# A three-helix minibinder on the DUF3284 domain of *Lactovum miscens*

## The surface covered by the binder

The target was a DUF3284 domain-containing protein from *Lactovum miscens*. The binder lay across three parts of it: a long helix running from about Ile113 to Lys139, a shorter helix from about Lys17 to Arg28, and a strand face bearing Tyr67, Phe69, Thr71, Tyr78 and Trp82. A loop around Ile48 to Arg51 bordered this surface. It therefore offered a greasy, aromatic floor, many basic side chains (Lys17, Lys46, Arg51, Lys122, Arg124, Lys132) and a few acidic ones (Glu20, Asp25, Glu98, Glu135).

Target sequence: MKFKKTINAPQQYIFDKVIESVLFDIERSINRKLNAKVLQGFEYQKVISGRDASTIKIDEVTIPSVYAFSTETPTGYYTTRWEFKNVSEAQTEIFINESMKAKSLMQVTNNFIMRAFMQQAKKRSMQAMLDKMVESYKKGGA

The binder was a 92-residue bundle of three helices. Its helix 1 ran beside the target's long helix, helix 2 approached the loop and Arg28, and helix 3 crossed the strands and both target helices.

Starting binder sequence: DDDDDDDDEEEIGEILFSLFELVLNFIEKNDDIDLVREIVSIFVDAVKDLFRAAGADDDDAEDFERFFVHSFDFQFDIFIYLKVKEVRRRRR

In silico complex, binder last:
């Protein structure tokens, strides 16, 4: 899934909020305080749904332009990469690429209409998240 | 009779987004971060159930479900962090 949007907040602010949320989650999950400079390459286990732990790997942290991470499960591997580019002093273009890799080859069930509607719902949720980040910037300032 | 076969699949997508919006509204209105996290966990479990209700019991559907969970978990981590910051700002 690829998603691109220009939003009305500075690149550094948006990037910082993403990284701060990651550091906050790591501290909550494993009681370790890290900083952005040691984040790339870090791996930790997190319970995301039910009782099964997933391995989170911080694949890339290029300040302030790239954040990427992956989730590994027993059956698959799922990756998210965010790229941030200033369009102007107060506007940021965000490019999001999310992908999946199954660990085993299986017969593919082609329910592409269901997948299309679920992907559309995911894109709407991404937009809602970005709107909230912009709203947070305007309330609190830089 | 109405032609409703396309509407059933469109309806599942709308249900997913409606549940997501309910969770966002809950996060907005509630300062108890531990309770917010529990509600987010319930939403994640509901995504699982929604895929199963749509007849997605094979390995490809499970991979697609986990792909959604991977994405939503990251999105909610951001929402929760922004809420924590808002709560801390109001208590200063």
């Amino acid at each position: 899934m690829k998603f691109k949007k220009t939003i009305n907040a500075p690149q550094q602010y948006i990037f910082d909020k993403v990284i701060e949320s990651v550091l906050f989650d790591i501290e909550r999950s494993i009681n370790r305080k890290l900083n952005a400079k040691v984040l790339q390459g870090f791996e930790y286990q997190k319970v995301i749904s039910g009782r099964d732990a997933s391995t989170i790997k911080i694949d890339e942290v290029t300040i302030p332009s790239v954040y990427a991470f992956s989730t590994e499960t027993p059956t698959g591997y799922y990756t998210t990469r965010w790229e941030f580019k200033n369009v102007s002093e107060a506007q940021t273009e965000i490019f999001i690429n999310e992908s999946m890799k199954a660990k085993s080859l299986m017969q593919v069930t082609n329910n592409f209409i269901m997948r299309a509607f679920m992907q559309q719902a995911k894109k709407r949720s991404m937009q809602a998240m970005l709107d909230k980040m912009v709203e947070s910037y305007k309330k609190g300032g830089a | 009779d109405d032609d409703d076969d396309d509407d059933d699949e469109e309806e599942i997508g709308e249900i997913l987004f409606s549940l997501f919006e309910l969770v966002l509204n809950f996060i907005e209105k509630n300062d108890d971060i531990d309770l917010v996290r529990e509600i987010v966990s319930i939403f994640v479990d509901a995504v699982k159930d929604l895929f199963r209700a749509a007849g997605a019991d094979d390995d490809d559907a499970e991979d697609f479900e986990r792909f959604f969970v991977h994405s939503f978990d990251f999105q909610f981590d951001i929402f929760i962090y922004l809420k924590v910051k808002e709560v801390r700002r109001r208590r200063r």

All structures and binding outcomes described here were computed, and none was measured. Changes are written as p.Leu24Tyr, and always refer to the binder. Each mutant was compared with the reference, meaning the best design up to that point.

## Helix 3 above the strands

The first mutant carried p.Leu24Tyr, p.Phe67Leu, p.Asp77Tyr and p.Ile80Leu. Bearing these substitutions, the binder was predicted to bind the target far less strongly, and the starting design remained the reference. Asp77 had paired with target Lys46 while sitting near the acidic Asp25; Tyr77 kept only the contact with Asp25. Leu67 exchanged contacts with target Glu98, Ser99 and Met100 for one with Met118. The whole binder also moved in the model, so no single change can be blamed. One inference is that the bulky tyrosine at 77 was hard to accommodate.

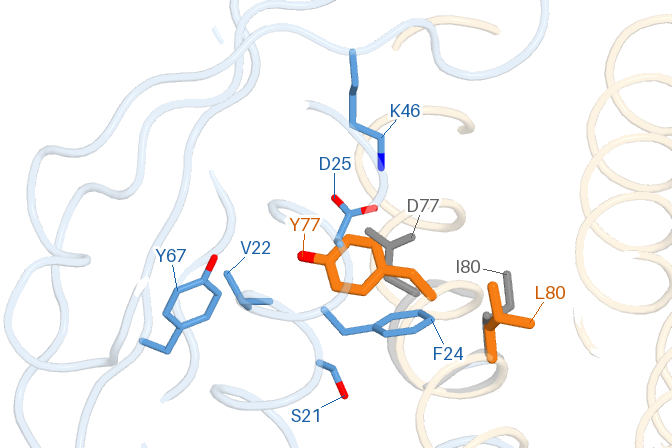
Close-up of p.Asp77Tyr and p.Ile80Leu, with the old side chains in gray, the new ones in orange and target residues, including Asp25 and Lys46, in blue. Here and below, any dashes link polar atoms that lie close in one sampled model; the text counts only contacts that most of the models share.

The next mutant combined p.Asp60Glu, p.Asp63Ala, p.Phe64Glu and p.Phe67Ser. With these in place, recognition of the target was predicted to improve, and the mutant became the reference. Glu60 gained a hydrogen bond to target Asn110. Ala63 gave up a hydrogen bond to Tyr78, while Ser67 kept its contact with Tyr78 and formed a hydrogen bond to Lys122. Glu64 stayed against target Arg115, as Phe64 had, but lost Gln119. A plausible reason is that an acidic side chain suited the basic Arg115 better than a phenyl ring did.

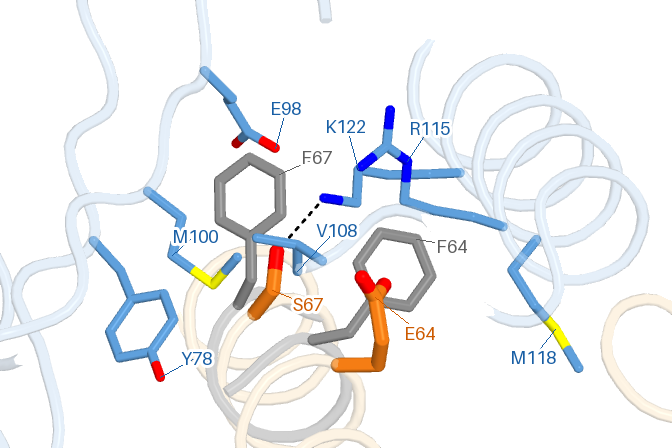
Close-up of p.Phe67Ser and p.Phe64Glu near target Tyr78, Arg115, Met118 and Lys122.

Four changes were then made to the reference: p.Ala63Glu, p.Phe74Asp, p.Ile78Gly and p.Lys85Arg. The predicted outcome for binding was a large decline, and the reference stayed as it was. Phe74 had sat among target Val18, Tyr67, Phe69 and Trp82, and Ile78 against Met129 and Met133. The mutant gave no reliable bound model, so its own contacts cannot be described. The likely difficulty was an aspartate's charge in a nonpolar, aromatic pocket, with glycine leaving its neighbor position bare.

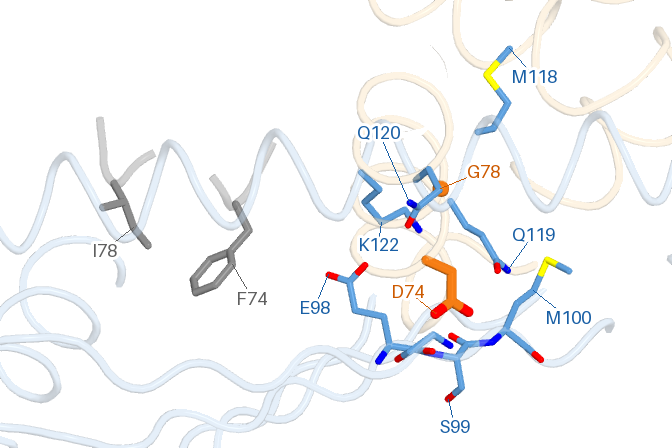
Close-up of p.Phe74Asp and p.Ile78Gly, laid onto the earlier design's pose, with target residues including Met100, Met118 and Lys122.

## Phe20 and Ile78 against the target's helices

The following mutant bore p.Phe20Met, p.Asp57Ala, p.Glu62Asp and p.Ile78Leu. It was predicted to bind the target less strongly than the reference, which was retained. Met20 left target Ser125 for Ala121 and Arg124. Leu78 kept Met129 and Met133 and added Val18 and Ser21. Ala57 and Asp62 made only marginal contact. Elsewhere, binder Glu14 lost its salt bridge with target Arg124, while Glu9 gained hydrogen bonds to the long helix. Contacts were both won and lost, and they do not explain the decline.

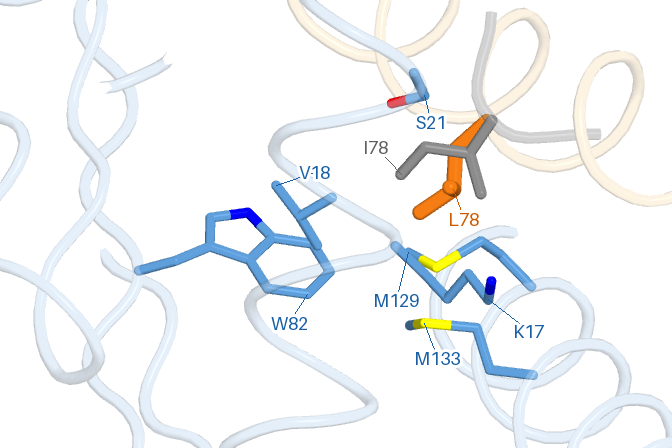
Close-up of p.Ile78Leu beside target Val18, Ser21, Met129 and Met133.

Another mutant joined p.Phe20Ile, p.Phe74Lys and p.Ile78Lys. With these changes made, recognition of the target was predicted to deteriorate severely, and the reference was not replaced. In the reference, Phe20 touched target Ser125, Phe74 filled the space between Val18, Tyr67, Phe69 and Trp82, and Ile78 met the two methionines, Met129 and Met133. Again no trustworthy bound model emerged. The probable cause was two lysines replacing nonpolar side chains where the target offered mostly nonpolar surface.

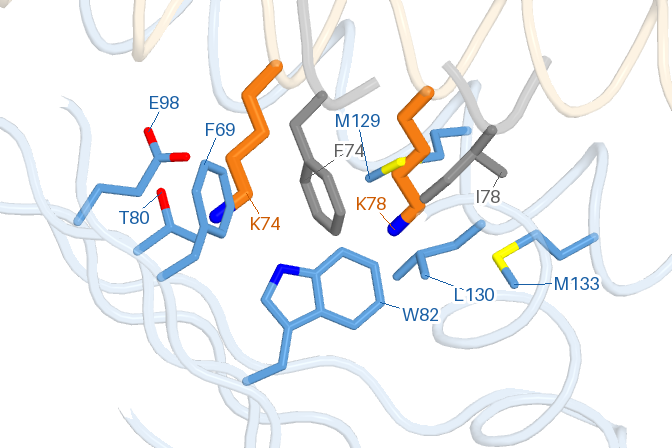
Close-up of p.Phe74Lys and p.Ile78Lys, laid onto the earlier design's pose, with target Phe69, Trp82, Met129 and Met133.

## Helix 3 from Ile48 to Glu20

The next set of changes was p.Val69Tyr, p.His70Leu, p.Tyr81Gln and p.Leu82Phe. The predicted outcome for binding was a large decline, leaving the reference in place. Tyr69 still met target Ile48. Leu70 kept Thr71 and Tyr78 but lost the histidine's hydrogen bonds to Thr71, Tyr78 and Thr80. Gln81 remained near Glu20, Ser21 and Phe24 without the tyrosine's hydrogen bond to Glu20, and Phe82 added contact with Tyr13. Losing the Tyr81 hydrogen bond may have contributed, but the four changes were not separated.

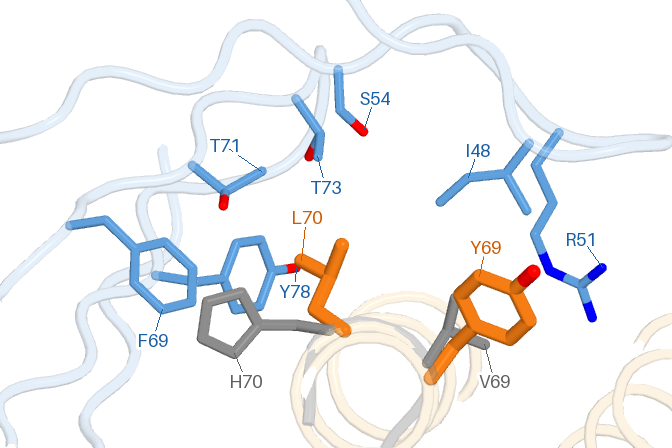
Close-up of p.His70Leu and p.Val69Tyr near target Ile48, Phe69, Thr71 and Tyr78.

A further mutant carried p.Arg37His, p.Val44Leu and p.Asp77Asn. Bearing these substitutions, the binder was predicted to bind the target more strongly, and it became the new reference. Arg37 had faced target Arg28, positive against positive; His37 formed a hydrogen bond to it instead. Leu44 rested against Ile48, and its backbone formed a hydrogen bond to Arg51. Asn77 lost the salt bridge with Lys46 but made a hydrogen bond to the backbone of Ser21 and stayed beside Asp25. Relief of like-charge repulsion at 37 and 77 is a reasonable inference.

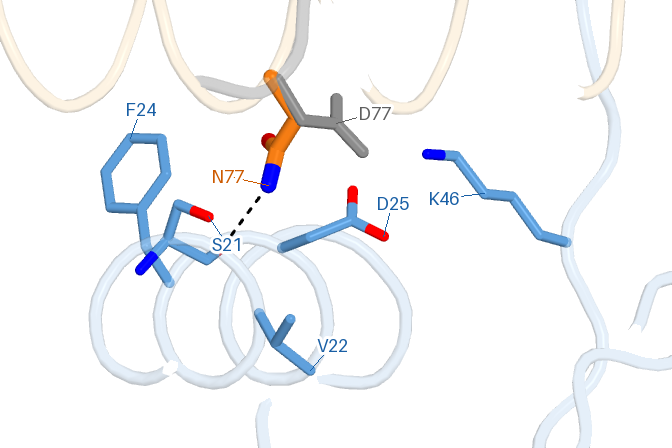
Close-up of p.Asp77Asn beside target Ser21, Asp25 and Lys46.

The reference then received p.Leu16Ser, p.Glu65Asp, p.Asp73Ser and p.Glu86Lys. With them, recognition of the target was predicted to deteriorate, and the reference was kept. Ser16 lay against target Met118. Asp65 no longer reached Arg51, with which Glu65 had formed a salt bridge. Ser73 likewise lost the salt bridge with Lys46 and was left with faint contacts there and at Ile48. Position 86 touched nothing before or after. The shorter acid at 65, unable to hold Arg51, offers one possible reason.

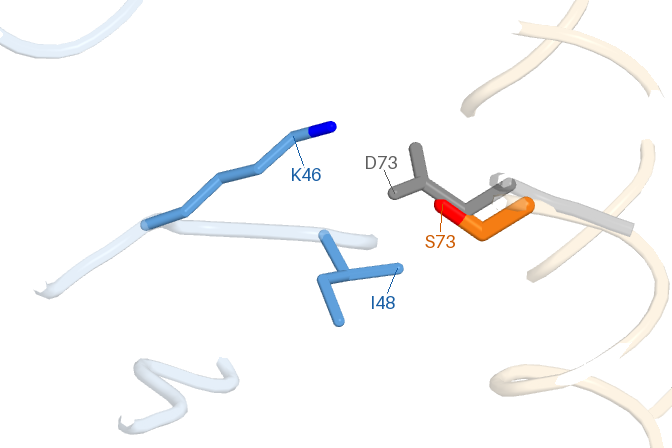
Close-up of p.Asp73Ser near target Lys46 and Ile48.

## Met114, Phe117 and the strand threonines

The next mutant brought together p.Glu10Arg, p.Ile12Leu, p.Ala56Phe and p.His70Leu. The predicted outcome for binding was an improvement, so this mutant became the reference. Arg10 stayed on target Phe117, Leu12 on Met118 and Phe56 on Met114. Leu70 again kept Thr71 and Tyr78 while giving up the histidine's hydrogen bonds. Binder Glu14 also lost its salt bridge with target Arg124. The larger nonpolar side chain at 56 may have covered Met114 better, although the gain belongs to the set as a whole.

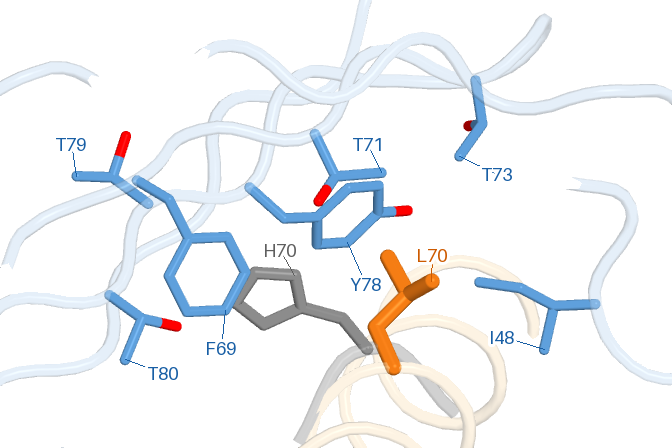
Close-up of p.His70Leu near target Phe69, Thr71, Tyr78 and Thr80.

Three conservative changes followed: p.Phe17Leu, p.Lys48Arg and p.Phe79Leu. The mutant carrying them was predicted to bind the target with essentially unchanged strength, and the reference was retained. Leu17 kept the phenylalanine's contacts with target Arg124 and Ser125. Arg48 moved away from the similarly charged Arg51 to graze Asp52. Leu79 held Lys132 and added Met129. Leucine probably preserved enough nonpolar surface at 17 and 79 to stand in for the aromatic rings.

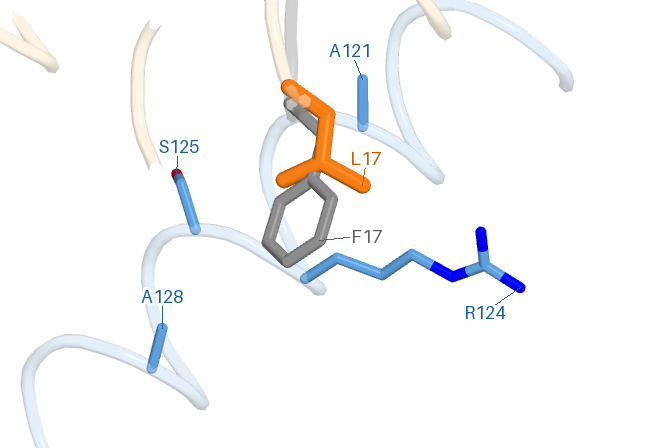
Close-up of p.Phe17Leu near target Ala121, Arg124 and Ser125.

## The charged rim at Arg51 and Arg115

The next mutant carried p.Glu60Lys, p.Glu64Leu, p.Glu65Lys and p.Leu82Tyr. Once they were made, recognition of the target was predicted to deteriorate greatly, and the reference stood. Lys60 had only a faint contact with target Asn110. Leu64 turned to Ile113 and Met114. Lys65 lost the salt bridge with Arg51 and formed a hydrogen bond to Ser49. Tyr82 gained one to Tyr13. The binder settled differently in the model, and Arg10 and Leu12 lost their contacts with Phe117 and Met118. Placing a positive charge at 65, near Arg51, was probably unfavorable.

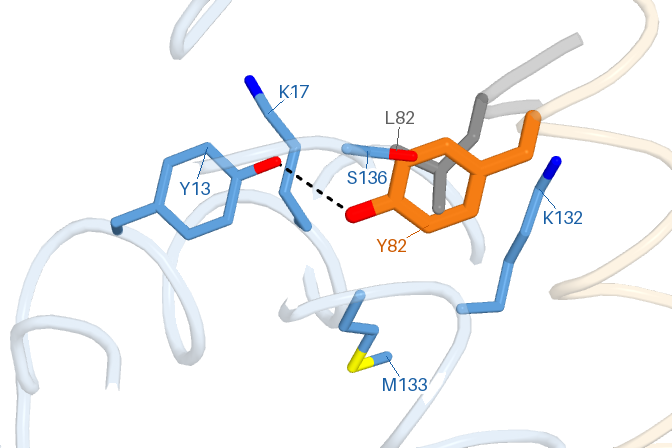
Close-up of p.Leu82Tyr near target Tyr13, Lys17, Lys132 and Met133.

The reference was next altered by p.Leu24Val, p.Leu70Gln, p.Asp73Ala and p.Phe79Leu. The predicted outcome for binding was no appreciable change, and the reference was kept. Val24 exchanged target Ala128 for Lys132. Gln70 lost Tyr78 but formed a hydrogen bond to Thr71. Ala73 gave up the salt bridge with Lys46, keeping a slight contact with Ile48, while Leu79 again touched both Met129 and Lys132. The polar glutamine could plausibly satisfy Thr71, which may have helped to balance what was lost.

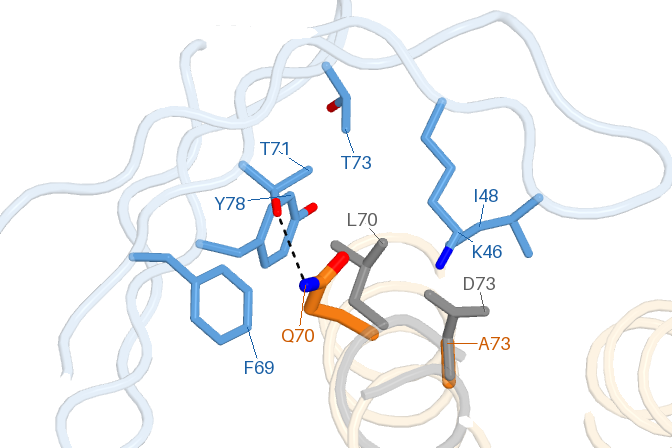
Close-up of p.Leu70Gln and p.Asp73Ala near target Lys46, Ile48, Thr71 and Tyr78.

## Glu20, Lys132 and the ends of the long helix

Another mutant bore p.Glu28Gln, p.Asp45Tyr, p.Glu64Gln and p.Tyr81Leu. It was predicted to bind the target less strongly, and the reference remained. Gln28 replaced a salt bridge with target Lys132 by a hydrogen bond. Tyr45 lost the aspartate's hydrogen bond to Ser49 and barely kept contact. Gln64 lay against Met100 and Met118. Leu81 retained Glu20, Ser21 and Phe24 and added Lys17, but could not form the tyrosine's hydrogen bond to Glu20. The loss of polar partnerships at several positions is a likely, though unseparated, reason.

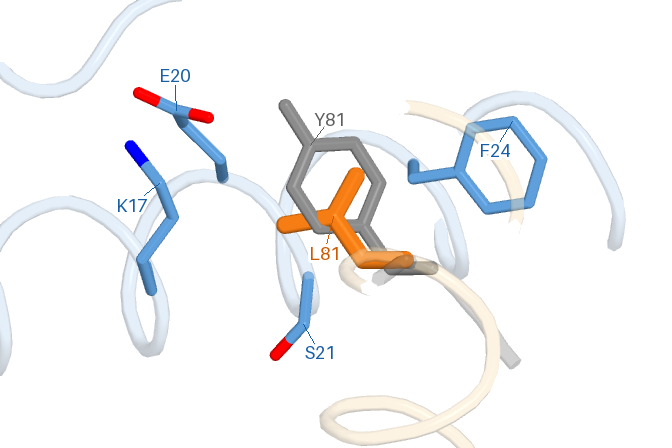
Close-up of p.Tyr81Leu near target Lys17, Glu20, Ser21 and Phe24.

The next changes were p.Glu9Ala, p.Asp34Glu and p.Ala54Tyr. With all three made, recognition of the target was predicted to continue much as before, and the reference was not replaced. Ala9 lost the glutamate's hydrogen bonds to the backbone of target Met114 and Arg115, yet still touched Ile113, Met114 and Phe117. Glu34 formed a salt bridge with Arg28, where Asp34 had made no steady contact. Tyr54 reached nothing. The new charge pair may have offset the lost hydrogen bonds.

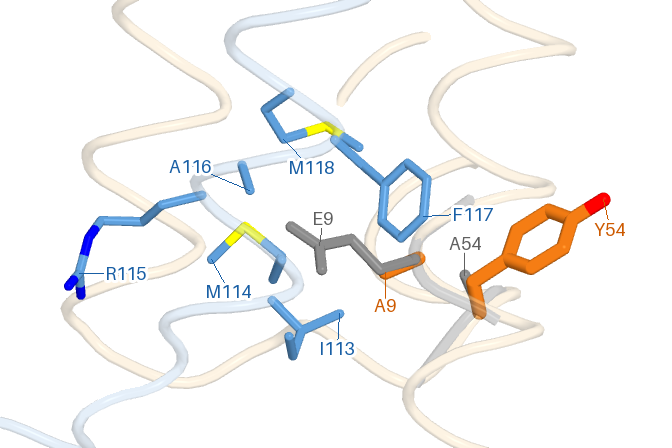
Close-up of p.Glu9Ala and p.Ala54Tyr near target Ile113, Met114, Arg115 and Phe117.

Four more changes were tried together: p.Glu9Val, p.Phe68Leu, p.Leu70Glu and p.Ile78Met. The predicted outcome for binding was a decline, and the reference was retained. Val9 kept target Met114 and Phe117 but made no hydrogen bonds. Leu68 held Lys122 while losing Met118 and Ala121. Glu70 left Thr71 and Tyr78 for a hydrogen bond to Ser54. Met78 lost Trp82 but gained Lys17 and Val18. The reduced nonpolar contact at 68 and 70 offers a tentative explanation.

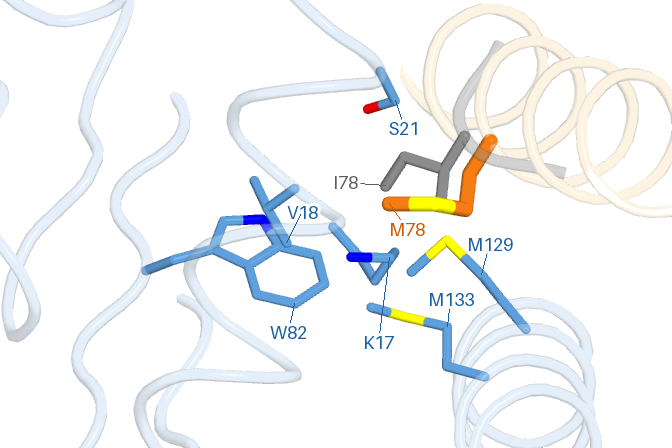
Close-up of p.Ile78Met near target Lys17, Val18, Trp82, Met129 and Met133.

The following mutant had p.Glu9Gln, p.Asn25Glu, p.Glu64Trp and p.Ser67Ile. Bearing these substitutions, the binder was predicted to bind the target far less strongly, so the reference was unchanged. Gln9 kept a hydrogen bond to the backbone of target Met114 but lost the one to Arg115. Glu25 made no steady contact. Trp64 lay against Arg115. Ile67 moved to Met100, losing both Tyr78 and the serine's hydrogen bond to Lys122. That last loss is a plausible contributor, since isoleucine's side chain cannot form hydrogen bonds.

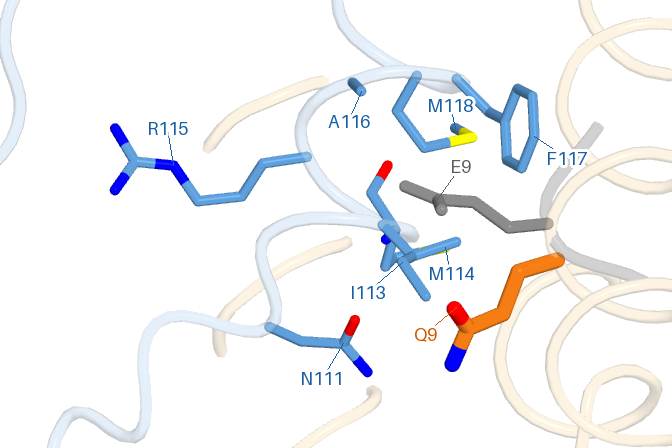
Close-up of p.Glu9Gln near target Met114, Arg115, Phe117 and Met118.

Next came p.Arg10Phe, p.Leu16Met, p.Glu28Arg and p.Tyr81Ala. With these changes, recognition of the target was predicted to deteriorate greatly, and the reference was kept. Phe10 stayed on target Phe117, and Met16 made firmer contact with Met118. Arg28, however, stood near Lys132, where Glu28 had formed a salt bridge. Ala81 touched only Ser21, losing Glu20 and Phe24. Repulsion at 28 and the lost tyrosine at 81 both fit the decline, but their shares cannot be told apart.

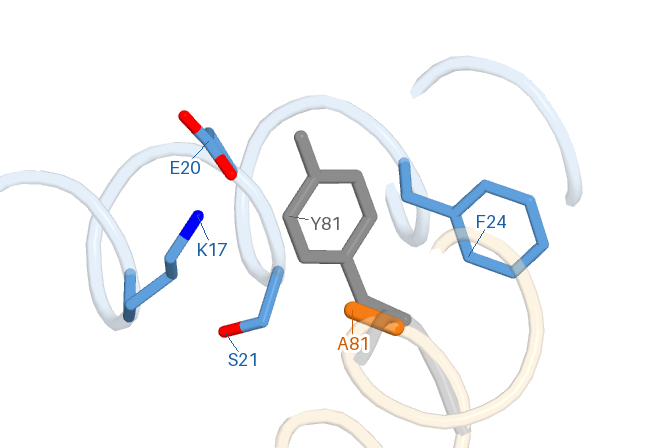
Close-up of p.Tyr81Ala near target Lys17, Glu20, Ser21 and Phe24.

The last mutant combined p.Phe17Leu, p.Arg66Asp and p.Asp73Ala. The predicted outcome for binding was a decline, and the reference stood. Leu17 kept target Arg124 but exchanged Ser125 for Ala121. Asp66 left Arg51 and formed hydrogen bonds to Thr73 and Thr75, while still meeting Tyr78. Ala73 again lacked the salt bridge with Lys46. The first and third changes had each appeared in a mutant of unchanged predicted strength, which draws suspicion to position 66, but the new contacts there do not explain a loss.

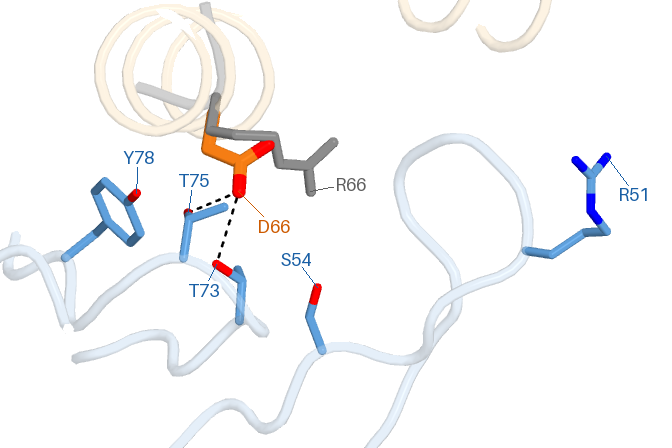
Close-up of p.Arg66Asp near target Arg51, Thr73, Thr75 and Tyr78.

## The complete interface

The best design overall was the mutant that introduced Arg10, Leu12, Phe56 and Leu70, on top of the two earlier sets of retained changes. It was predicted to bind far more strongly than the starting design.

Final binder sequence: DDDDDDDDERELGEILFSLFELVLNFIEKNDDIDLVHEIVSIFLDAVKDLFRAAGFDDDEAEAEERSFVLSFDFQFNIFIYLKVKEVRRRRR

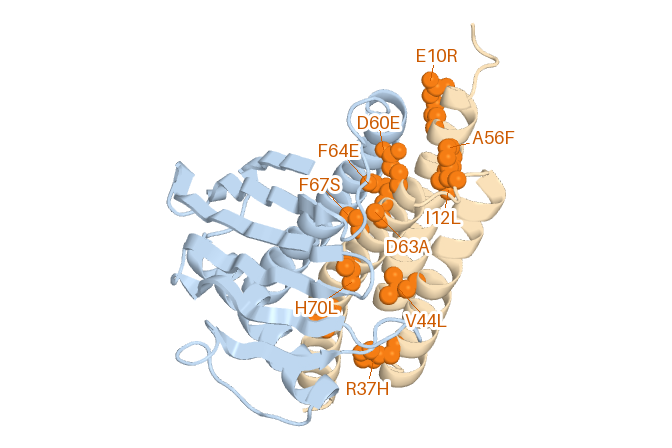
The whole final complex, with the target in pale blue, the binder in pale orange and the side chains that differ from the start shown as orange spheres.

## What this target wants from a binder

The predictions favor a nonpolar anchor on helix 3. Phe74, among target Tyr67, Phe69 and Trp82, and Ile78, against Met129 and Met133, are best left alone: charged replacements accompanied large predicted declines, and even leucine or methionine at 78 appeared only in weaker mutants. Tyr81 combines contact with Phe24 and a hydrogen bond to Glu20, and every mutant that replaced it fared worse.

Around this core, charge should complement the target. Glutamate is favored at 65 facing Arg51, at 28 facing Lys132 and at 64 near Arg115. Lysine at 65 and arginine at 28 both occurred in large declines. Serine at 67 and asparagine at 77 belonged to improved sets, whereas larger side chains at either position came with large declines. His37 and Leu44 arrived together with Asn77 and share its credit.

Some positions looked more forgiving. Leucine at 17 and 79, alanine at 9 and glutamine at 70 each occurred in a mutant of unchanged predicted strength. Alanine at 73 did so once but also appeared in a weaker mutant, so the salt bridge with Lys46 may be helpful without being essential. Leucine at 70 occurred in both a gain and a large loss, which shows how far its effect depends on its companions.

Above all, the predictions advise against burying charge among the strand aromatics, and against placing positive charge beside Arg51 or Lys132. Because nearly every change was tested in company, these preferences are best treated as hypotheses to test one position at a time.